Target, a bacterial phosphoribosylpyrophosphate synthetase (possibly a single domain): MSIHAYRTVAEAVRALEQRGFTANFELIGKTFRAVESGKTFAPGDLTIVEHHRFEGASDPEELAVVYAIQAKDGTRGTLVDAYGVYANPDLSAFLKDVSIQEDRAA

Starting design, an 87-residue minibinder: SPVARAAGMTFEEVRELLKREFREKVEERLREAERRAASGESAEEAYGEFMRYKIPAVHAFLRYLNYLIRGRMSPSDAVRRFLEVLA

Modelled complex:
């Protein structure tokens, strides 16, 4: 059941890996890349398929958001960031131009 | 010592260790900011400095946690690097 969302970042990342989101995406400076391959992407190459926020008090894991992302070249991976006032502002600016999949809103 | 002990820890034990270290250091810095504000310093400056500490600490926690999840960093290395950020 989707109401039993992931409790931790590790649960989300591992579940998404089992679903084929195996690349580890990271913004390094101003460059968005799949860390393992070193392949780089522009915002227009990417679609956010889903995201998972972890809400809580001051536990740093409860400040996380995990994005599942698919690239036009078929690469699928995950991106871990903090949300709200803790969000990486460079990443937030990059993601503004990334498409968001609306399959759940159909 | 926490670095040495980490080699024998499970993932869950390392995760809880990182959380404990984060909480202890962040609470210490928050108390410092509170003392500065209470002593008549600008609250904006005191809590701004606290947030300039806390934000990088949050990102370091998530970065090293992610590397542990992915098997890209040993438990000892993750603990060592995270403690360096908290210092």
């Amino acid at each position: 059941m989707s109401i039993h969302a992931y409790r931790t970042v590790a649960e989300a990342v591992r579940a998404l890996e089992q679903r084929g989101f195996t690349a580890n995406f990271e913004l390094i400076g101003k460059t968005f890349r799949a860390v393992e391959s070193g392949k780089t992407f522009a915002p227009g190459d990417l679609t956010i398929v889903e995201h998972h926020r972890f809400e809580g008090a001051s536990d740093p894991e409860e400040l996380a958001v995990v994005y599942a992302i698919q690239a036009k070249d078929g690469t699928r991976g995950t991106l871990v960031d903090a949300y709200g006032v803790y969000a990486n502002p460079d990443l937030s600016a990059f993601l503004k131009d990334v498409s968001i999949q609306e399959d759940r809103a159909a | 010592s926490p670095v040495a002990r980490a080699a024998g820890m499970t993932f869950e034990e390392v995760r809880e260790l990182l959380k404990r270290e984060f909480r202890e250091k962040v609470e210490e810095r928050l108390r410092e900011a509170e003392r500065r504000a209470a002593s008549g310093e600008s609250a904006e400056e005191a809590y701004g400095e606290f947030m300039r500490y806390k934000i990088p600490a949050v990102h370091a926690f998530l970065r090293y946690l992610n590397y542990l999840i992915r098997g890209r960093m040993s438990p000892s290395d993750a603990v060592r690097r995270f403690l360096e950020v908290l210092a």

The target site comprised a helical patch (Val9, Ala10, Val13, Glu17), neighbouring strands (Asn24, Glu26, Ala64, Thr78, Ala82), an acidic loop (Asp59, Pro60, Glu61, Leu63) and a loop bearing Tyr86. The binder lay against it mainly through helix 3, with further contacts from helix 2. All structures and changes in binding were computed, not measured. Mutations refer to the binder, and each variant was made from and compared with the template, the best design up to that point.

## Variant 1

His59Val with Ile69Trp was predicted to bind far more weakly than the template, and no reliable complex emerged. In binder helix 3, His59 had hydrogen-bonded to the backbone of target Tyr86, while Ile69 rested on target Val9, Ala10 and Val13. A valine side chain cannot make that bond, and tryptophan may have crowded the helical patch; either could have been responsible.

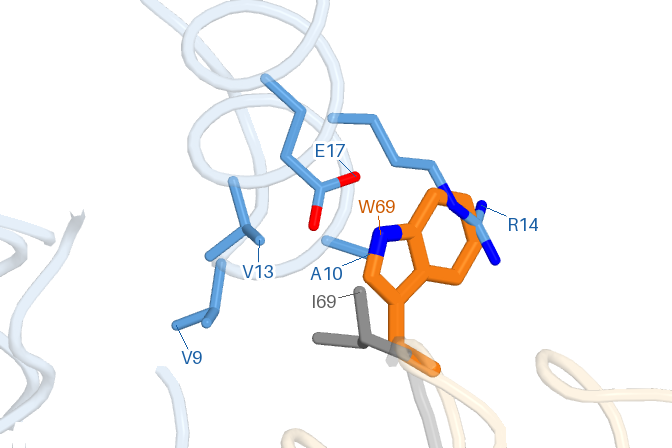
Ile69Trp laid onto the template's pose near target Val9, Ala10 and Val13, with the old side chain gray, the new one orange and target residues blue. Each close-up shows one of several predicted models, with close polar atoms joined by dashes; the description keeps to bonds found in a majority of the models.

## Variant 2

With Lys54Trp and Leu62Trp, interaction with the target was predicted to be strongly disfavoured. Binder Lys54 had lain against target Tyr86 and hydrogen-bonded to it, and binder Leu62 had covered target Ala64 and Ala82. The variant could not be placed with confidence. Excess bulk was a plausible cause, although the mutations were not separated.

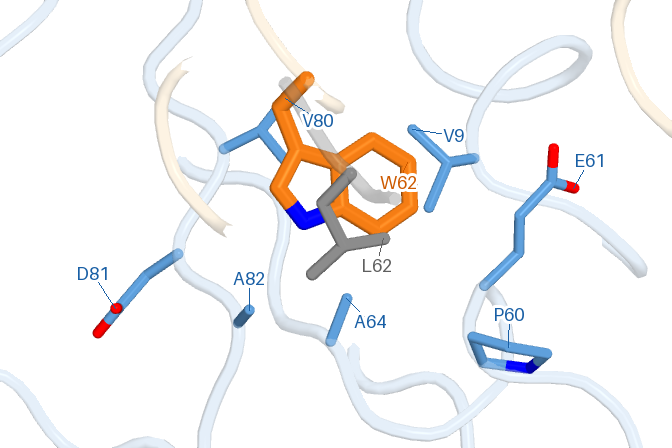
Leu62Trp near target Pro60, Ala64 and Ala82.

## Variant 3

The Leu62Lys change alone seemed to hurt predicted binding severely, leaving no dependable pose. Target Ala64 and Ala82 had offered the leucine a nonpolar seat. A lysine there would probably have to shed water without gaining a well-placed partner for its charge.

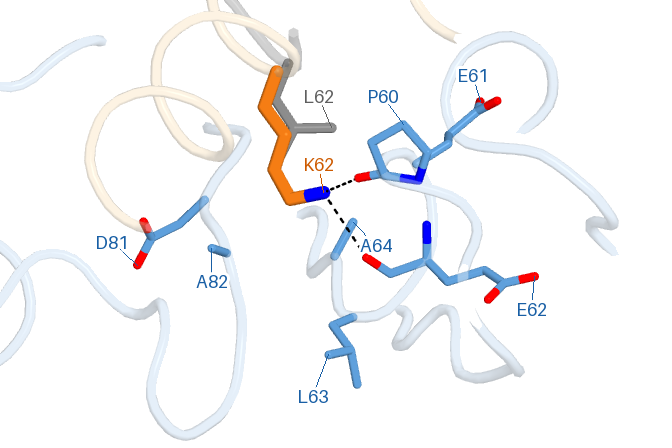
Leu62Lys near target Glu61, Ala64 and Ala82.

## Variant 4

Phe11Lys, Arg63Glu, Arg70Gln and Arg72Phe together gave much weaker predicted binding than the template and an uncertain pose. Binder Phe11 had touched target Ala10, and binder Arg63 and Arg70 had formed salt bridges with target Glu26 and Glu17, respectively; the binder's loop residue Arg72 only grazed the surface. Removing positive charge and placing a glutamate opposite Glu26 probably suited this acidic face poorly, but no mutation could be singled out.

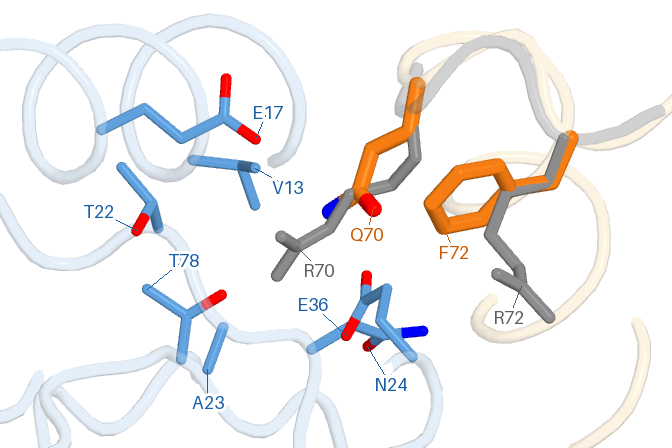
Arg70Gln and Arg72Phe laid onto the template's pose near target Glu17, Asn24, Glu36 and Thr78.

## Variant 5

In the His59Arg variant, interaction was predicted to be favoured. The histidine had hydrogen-bonded to the backbone of target Tyr86 and leaned on target Asn88; the arginine bonded to the backbone of both Tyr86 and Ala87. Its longer reach and multiple donor groups probably suited the exposed carbonyls of this loop. The variant became the template.

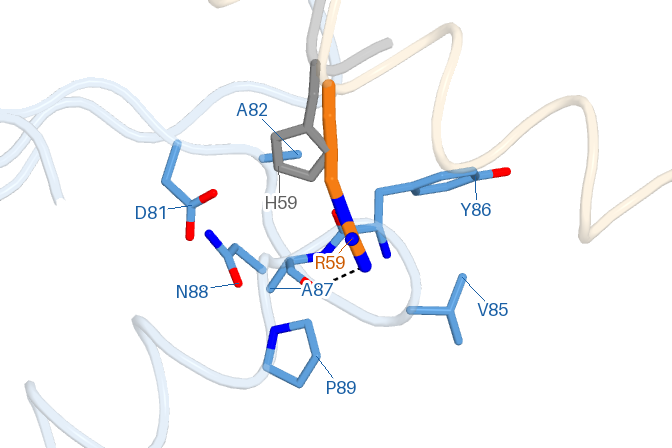
His59Arg near target Tyr86, Ala87 and Asn88.

## Variant 6

Combining Arg59Lys, Phe61Lys, Ile69Glu and Arg72Lys appeared to do great harm to modelled binding, and no trustworthy complex was obtained. Binder Phe61 had rested on target Pro60 and Glu61, and binder Ile69 on the helical patch, so charges now occupied former packing positions. The mutations also replaced the arginines that had reached the target's Tyr86 loop and Val35. Their separate effects were unresolved.

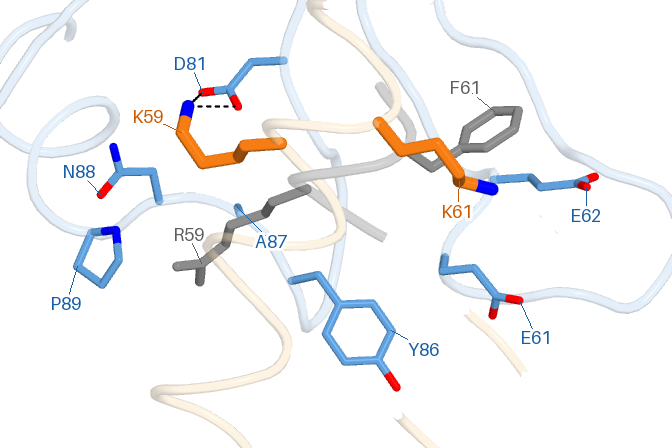
Arg59Lys and Phe61Lys near target Glu61, Tyr86 and Ala87.

## Variant 7

Relative to the template, Phe61Arg was predicted to bind more weakly. The arginine formed a salt bridge with target Asp59 but gave up the ring's packing on target Pro60 and Glu61. Binder Lys19 also lost target Glu61, and binder Met51 lost target Tyr86. An exposed ion pair apparently did not repay the loss of a ring against proline.

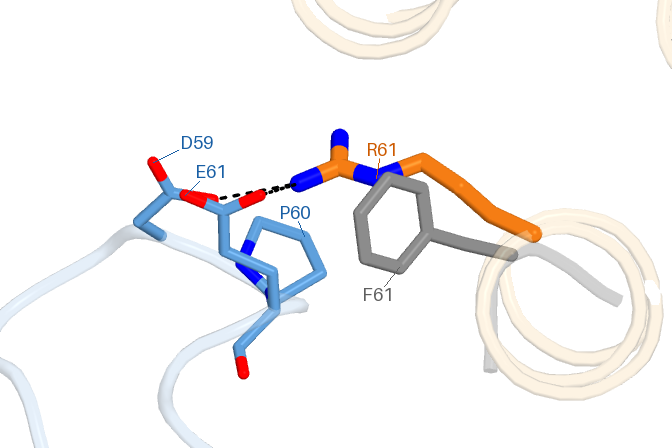
Phe61Arg near target Asp59, Pro60 and Glu61.

## Variant 8

Under Leu62Phe, the computed interaction was heavily disfavoured. The phenylalanine kept target Ala64 and Ala82 and also reached target Pro60, Glu61 and Leu63. Further along the binder helix, however, Arg63 lost its salt bridge to target Glu26 and Asn66 its hydrogen bond to target Asn24. Despite new contacts elsewhere, including binder Arg72 with target Glu26, the larger ring seemed to have unsettled the helix's fit.

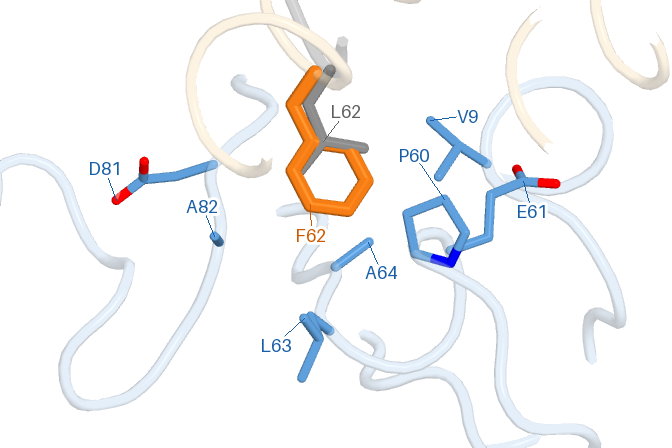
Leu62Phe near target Pro60, Leu63, Ala64 and Ala82.

## Variant 9

The Arg15Ile, Lys19Phe, Leu62Gln and Arg70Ser changes seemed very damaging to predicted binding, yielding no credible pose. Binder Arg15 and Lys19, in helix 2, had paired with the target's acidic loop, and binder Arg70 with target Glu17. None of their replacements could form a salt bridge, and glutamine brought a polar group to the nonpolar seat of binder Leu62. Any of these could have contributed.

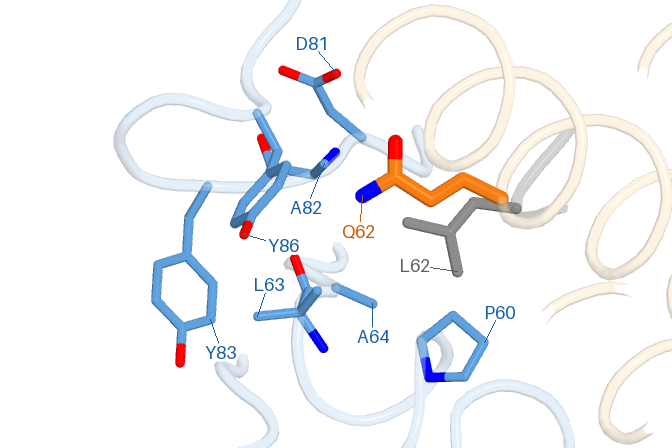
Leu62Gln laid onto the template's pose near target Leu63, Ala64 and Ala82.

## Variant 10

Val58Pro fell far below the template in predicted binding, and its placement on the target was uncertain. The valine had packed against target Leu63 and Tyr86 from within binder helix 3. Proline lacks the amide hydrogen needed for helical bonding and probably distorted the main binding helix.

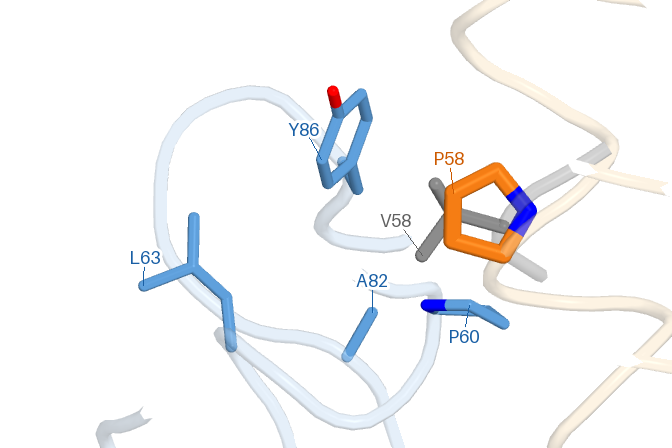
Val58Pro near target Leu63 and Tyr86.

## Variant 11

With Phe11Ile, Met51Tyr, Leu62Tyr and Arg72Glu, interaction was expected to be sharply disfavoured, and no reliable pose was found. The original residues had touched target Ala10, Tyr86, the Ala64–Ala82 surface and Val35, respectively. Tyrosine at binder position 62 may have been too bulky, as phenylalanine had seemed to be, but the accompanying mutations prevented attribution.

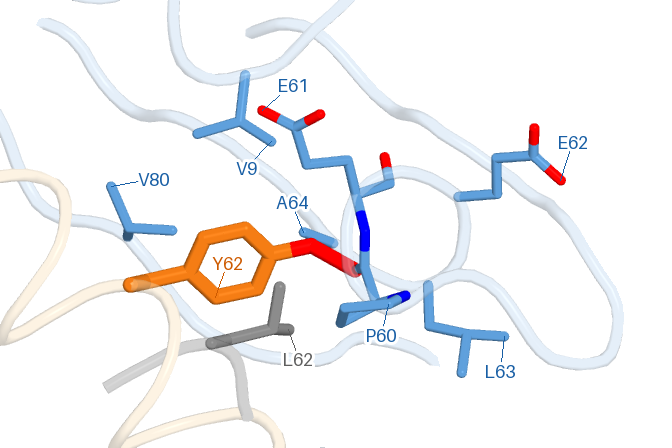
Leu62Tyr near target Pro60, Leu63 and Ala64.

## Variant 12

The Val58Trp change appeared to hurt modelled binding. Tryptophan retained target Leu63 and Tyr86 and extended to target Asp59 and Pro60. Some packing was gained elsewhere, but binder Lys19 lost its salt bridge to target Asp59, binder Phe61 left target Glu61, and binder Leu65 left target Val9. The large ring probably made room at its neighbours' expense.

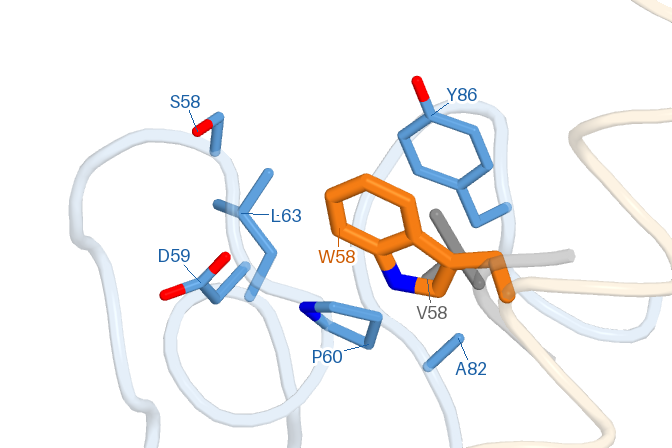
Val58Trp near target Asp59, Pro60, Leu63 and Tyr86.

## Variant 13

Arg72Glu with Val85Phe was about equivalent to the template in predicted binding and was not retained. Binder position 72 exchanged packing on target Val35 for a hydrogen bond and packing with target Asn24, but its new negative charge lay near target Glu36. These effects may have cancelled. Binder position 85, in helix 4, had no lasting target contact with either side chain.

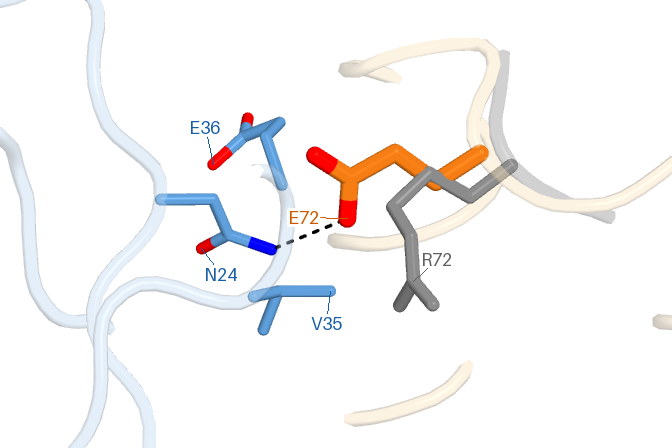
Arg72Glu near target Asn24, Val35 and Glu36.

## Variant 14

Under Ala4Glu, the predicted interaction was essentially unaffected, and the template stood. Neither residue engaged the target from this position in binder helix 1. Binder Arg70 gained a bond to the backbone of target Thr78, and binder Arg72 a salt bridge with target Glu26, without evident benefit.

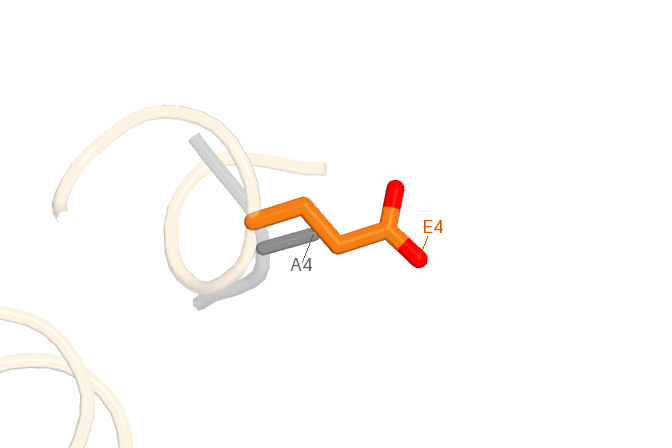
Ala4Glu, with no target residue close enough to be drawn.

## Variant 15

The Phe61Tyr and Arg72Gln changes seemed to help predicted binding, and both were carried forward. Tyrosine preserved the ring's packing on target Pro60 and Glu61. Glutamine gave up target Val35 and hydrogen-bonded to target Asn24 and Glu36, which a neutral amide can do without the repulsion that glutamate faced. Binder Arg70 gained a salt bridge with target Glu36 but left target Val13, and binder Lys19 lost target Glu61. The new bonds offered a plausible explanation, although neither mutation was tested alone.

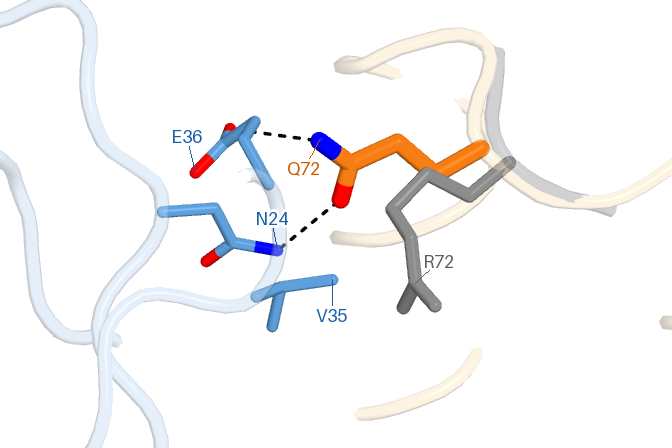
Arg72Gln near target Asn24, Val35 and Glu36.

## Variant 16

Ala60Gly was predicted to bind about as well as the template and was not adopted. Although within binder helix 3, the position made no persistent target contact before or after. Glycine's lower preference for helices had no apparent cost here.

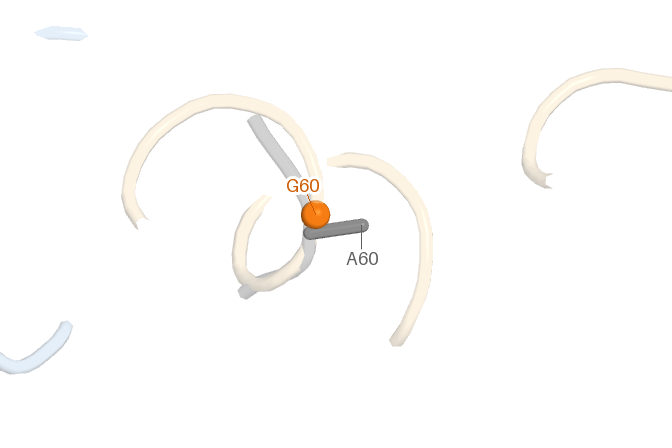
Ala60Gly, with no target residue near enough to be shown.

## Variant 17

With Glu41Ala, Tyr61His, Tyr64Ala and Phe82Leu, interaction was predicted to be favoured, and this variant became the template. Among the mutated binder positions, only 61 touched the target consistently: histidine kept target Pro60 while releasing target Glu61. Binder Val58 and Leu62 now also reached Pro60, and binder Arg15 packed on Glu61, while binder Arg70 lost its packing on target Glu17. Smaller side chains may have let the binder settle around the acidic loop, but no single mutation could be credited.

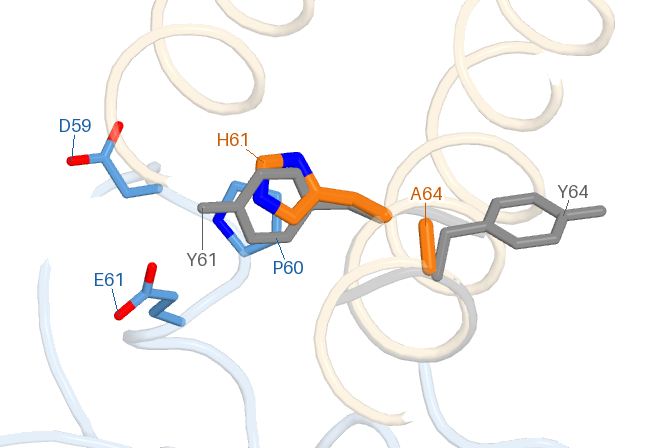
Tyr61His and Tyr64Ala, shown with target Asp59, Pro60 and Glu61.

## Variant 18

The Tyr67Val change appeared to hurt predicted binding greatly. The tyrosine, in binder helix 3, had hydrogen-bonded to target Glu26 and packed against it and target Val35; valine made no sustained contact. Binder Leu62 also lost target Pro60, and binder Arg70 lost target Val13. Valine presumably lacked both the reach and the hydroxyl that suited this spot.

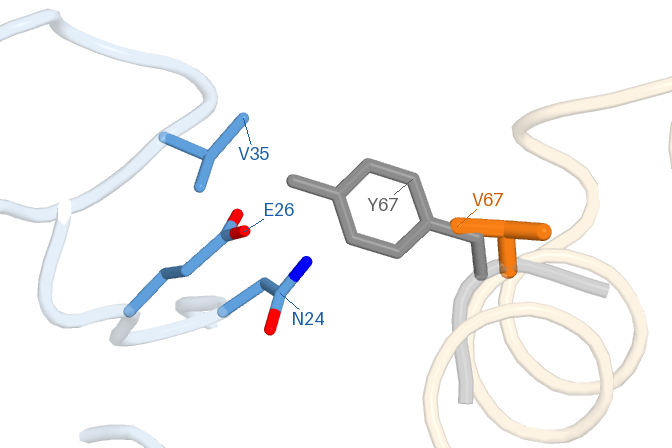
Tyr67Val near target Asn24, Glu26 and Val35.

## Variant 19

Compared with the template, Phe11Gln with Arg70Gln was predicted to bind more weakly and was not kept. Binder position 11 traded packing on target Ala10 and Arg14 for a hydrogen bond to Arg14. Binder Gln70 kept target Asn24 and Thr78 but lost the arginine's salt bridge to target Glu17, its packing on Val13 and its bonds to the backbone of Thr22 and Ala23. Binder Ile69 also left target Val9. Both mutations removed contacts, so either could have contributed.

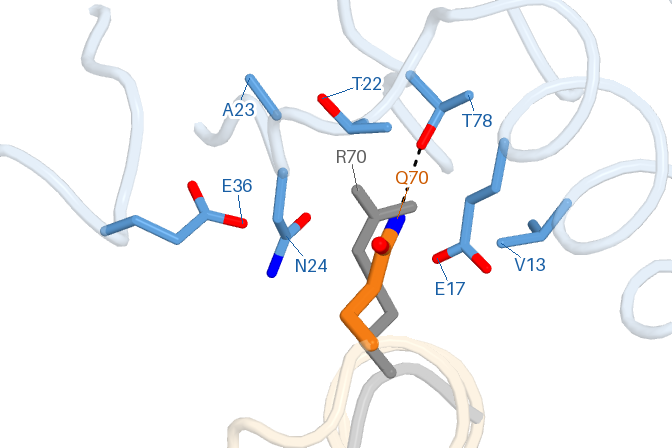
Arg70Gln near target Glu17, Thr22, Ala23, Asn24 and Thr78.

## Final design

The best design overall was variant 17: SPVARAAGMTFEEVRELLKREFREKVEERLREAERRAASGASAEEAYGEFMRYKIPAVRAHLRALNYLIRGQMSPSDAVRRLLEVLA

It differed from the start by Glu41Ala, His59Arg, Phe61His, Tyr64Ala, Arg72Gln and Phe82Leu. It was predicted to bind far better than the starting design, and its interface was modelled with confidence.

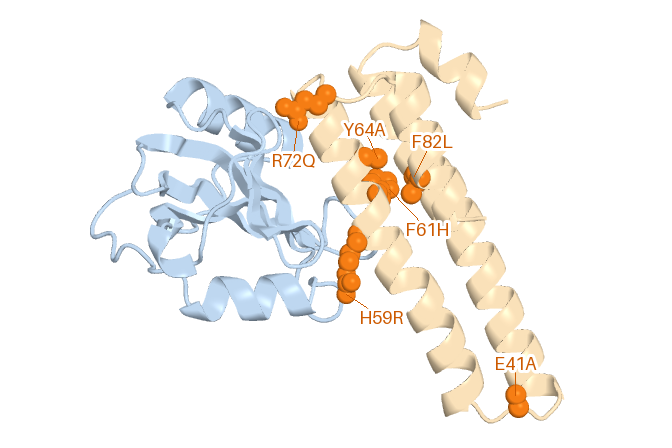
The whole final complex, with the target pale blue, the binder pale orange and the side chains that differ from the start as orange spheres.

## What the target asked of a binder

The predictions favoured an unbroken helix 3 with moderately sized nonpolar side chains at its centre: binder Val58 against target Pro60, Leu63 and Tyr86, and binder Leu62 against target Pro60, Ala64 and Ala82. Binder position 61 appeared to suit a ring on Pro60. Binder Leu65 and Ile69 covered the target's helical patch, and binder Met51, Lys54 and Ile55 surrounded target Tyr86, although none of these was varied alone.

Around this core, the predictions favoured hydrogen-bond donors with sufficient reach. The clearest cases were binder Arg59, facing the backbone of target Tyr86 and Ala87, and binder Tyr67, facing target Glu26. With less direct support, they favoured binder Gln72 beside target Asn24 and Glu36, and positive charges opposite the acidic residues: binder Arg15 at target Glu61, Arg63 at Glu26 and Arg70 at Glu17.

They disfavoured proline or tryptophan at binder position 58, lysine or phenylalanine at 62, arginine at 61 and valine at 67. Larger side chains that touched more of the target were no advantage in these models when established contacts were lost around them.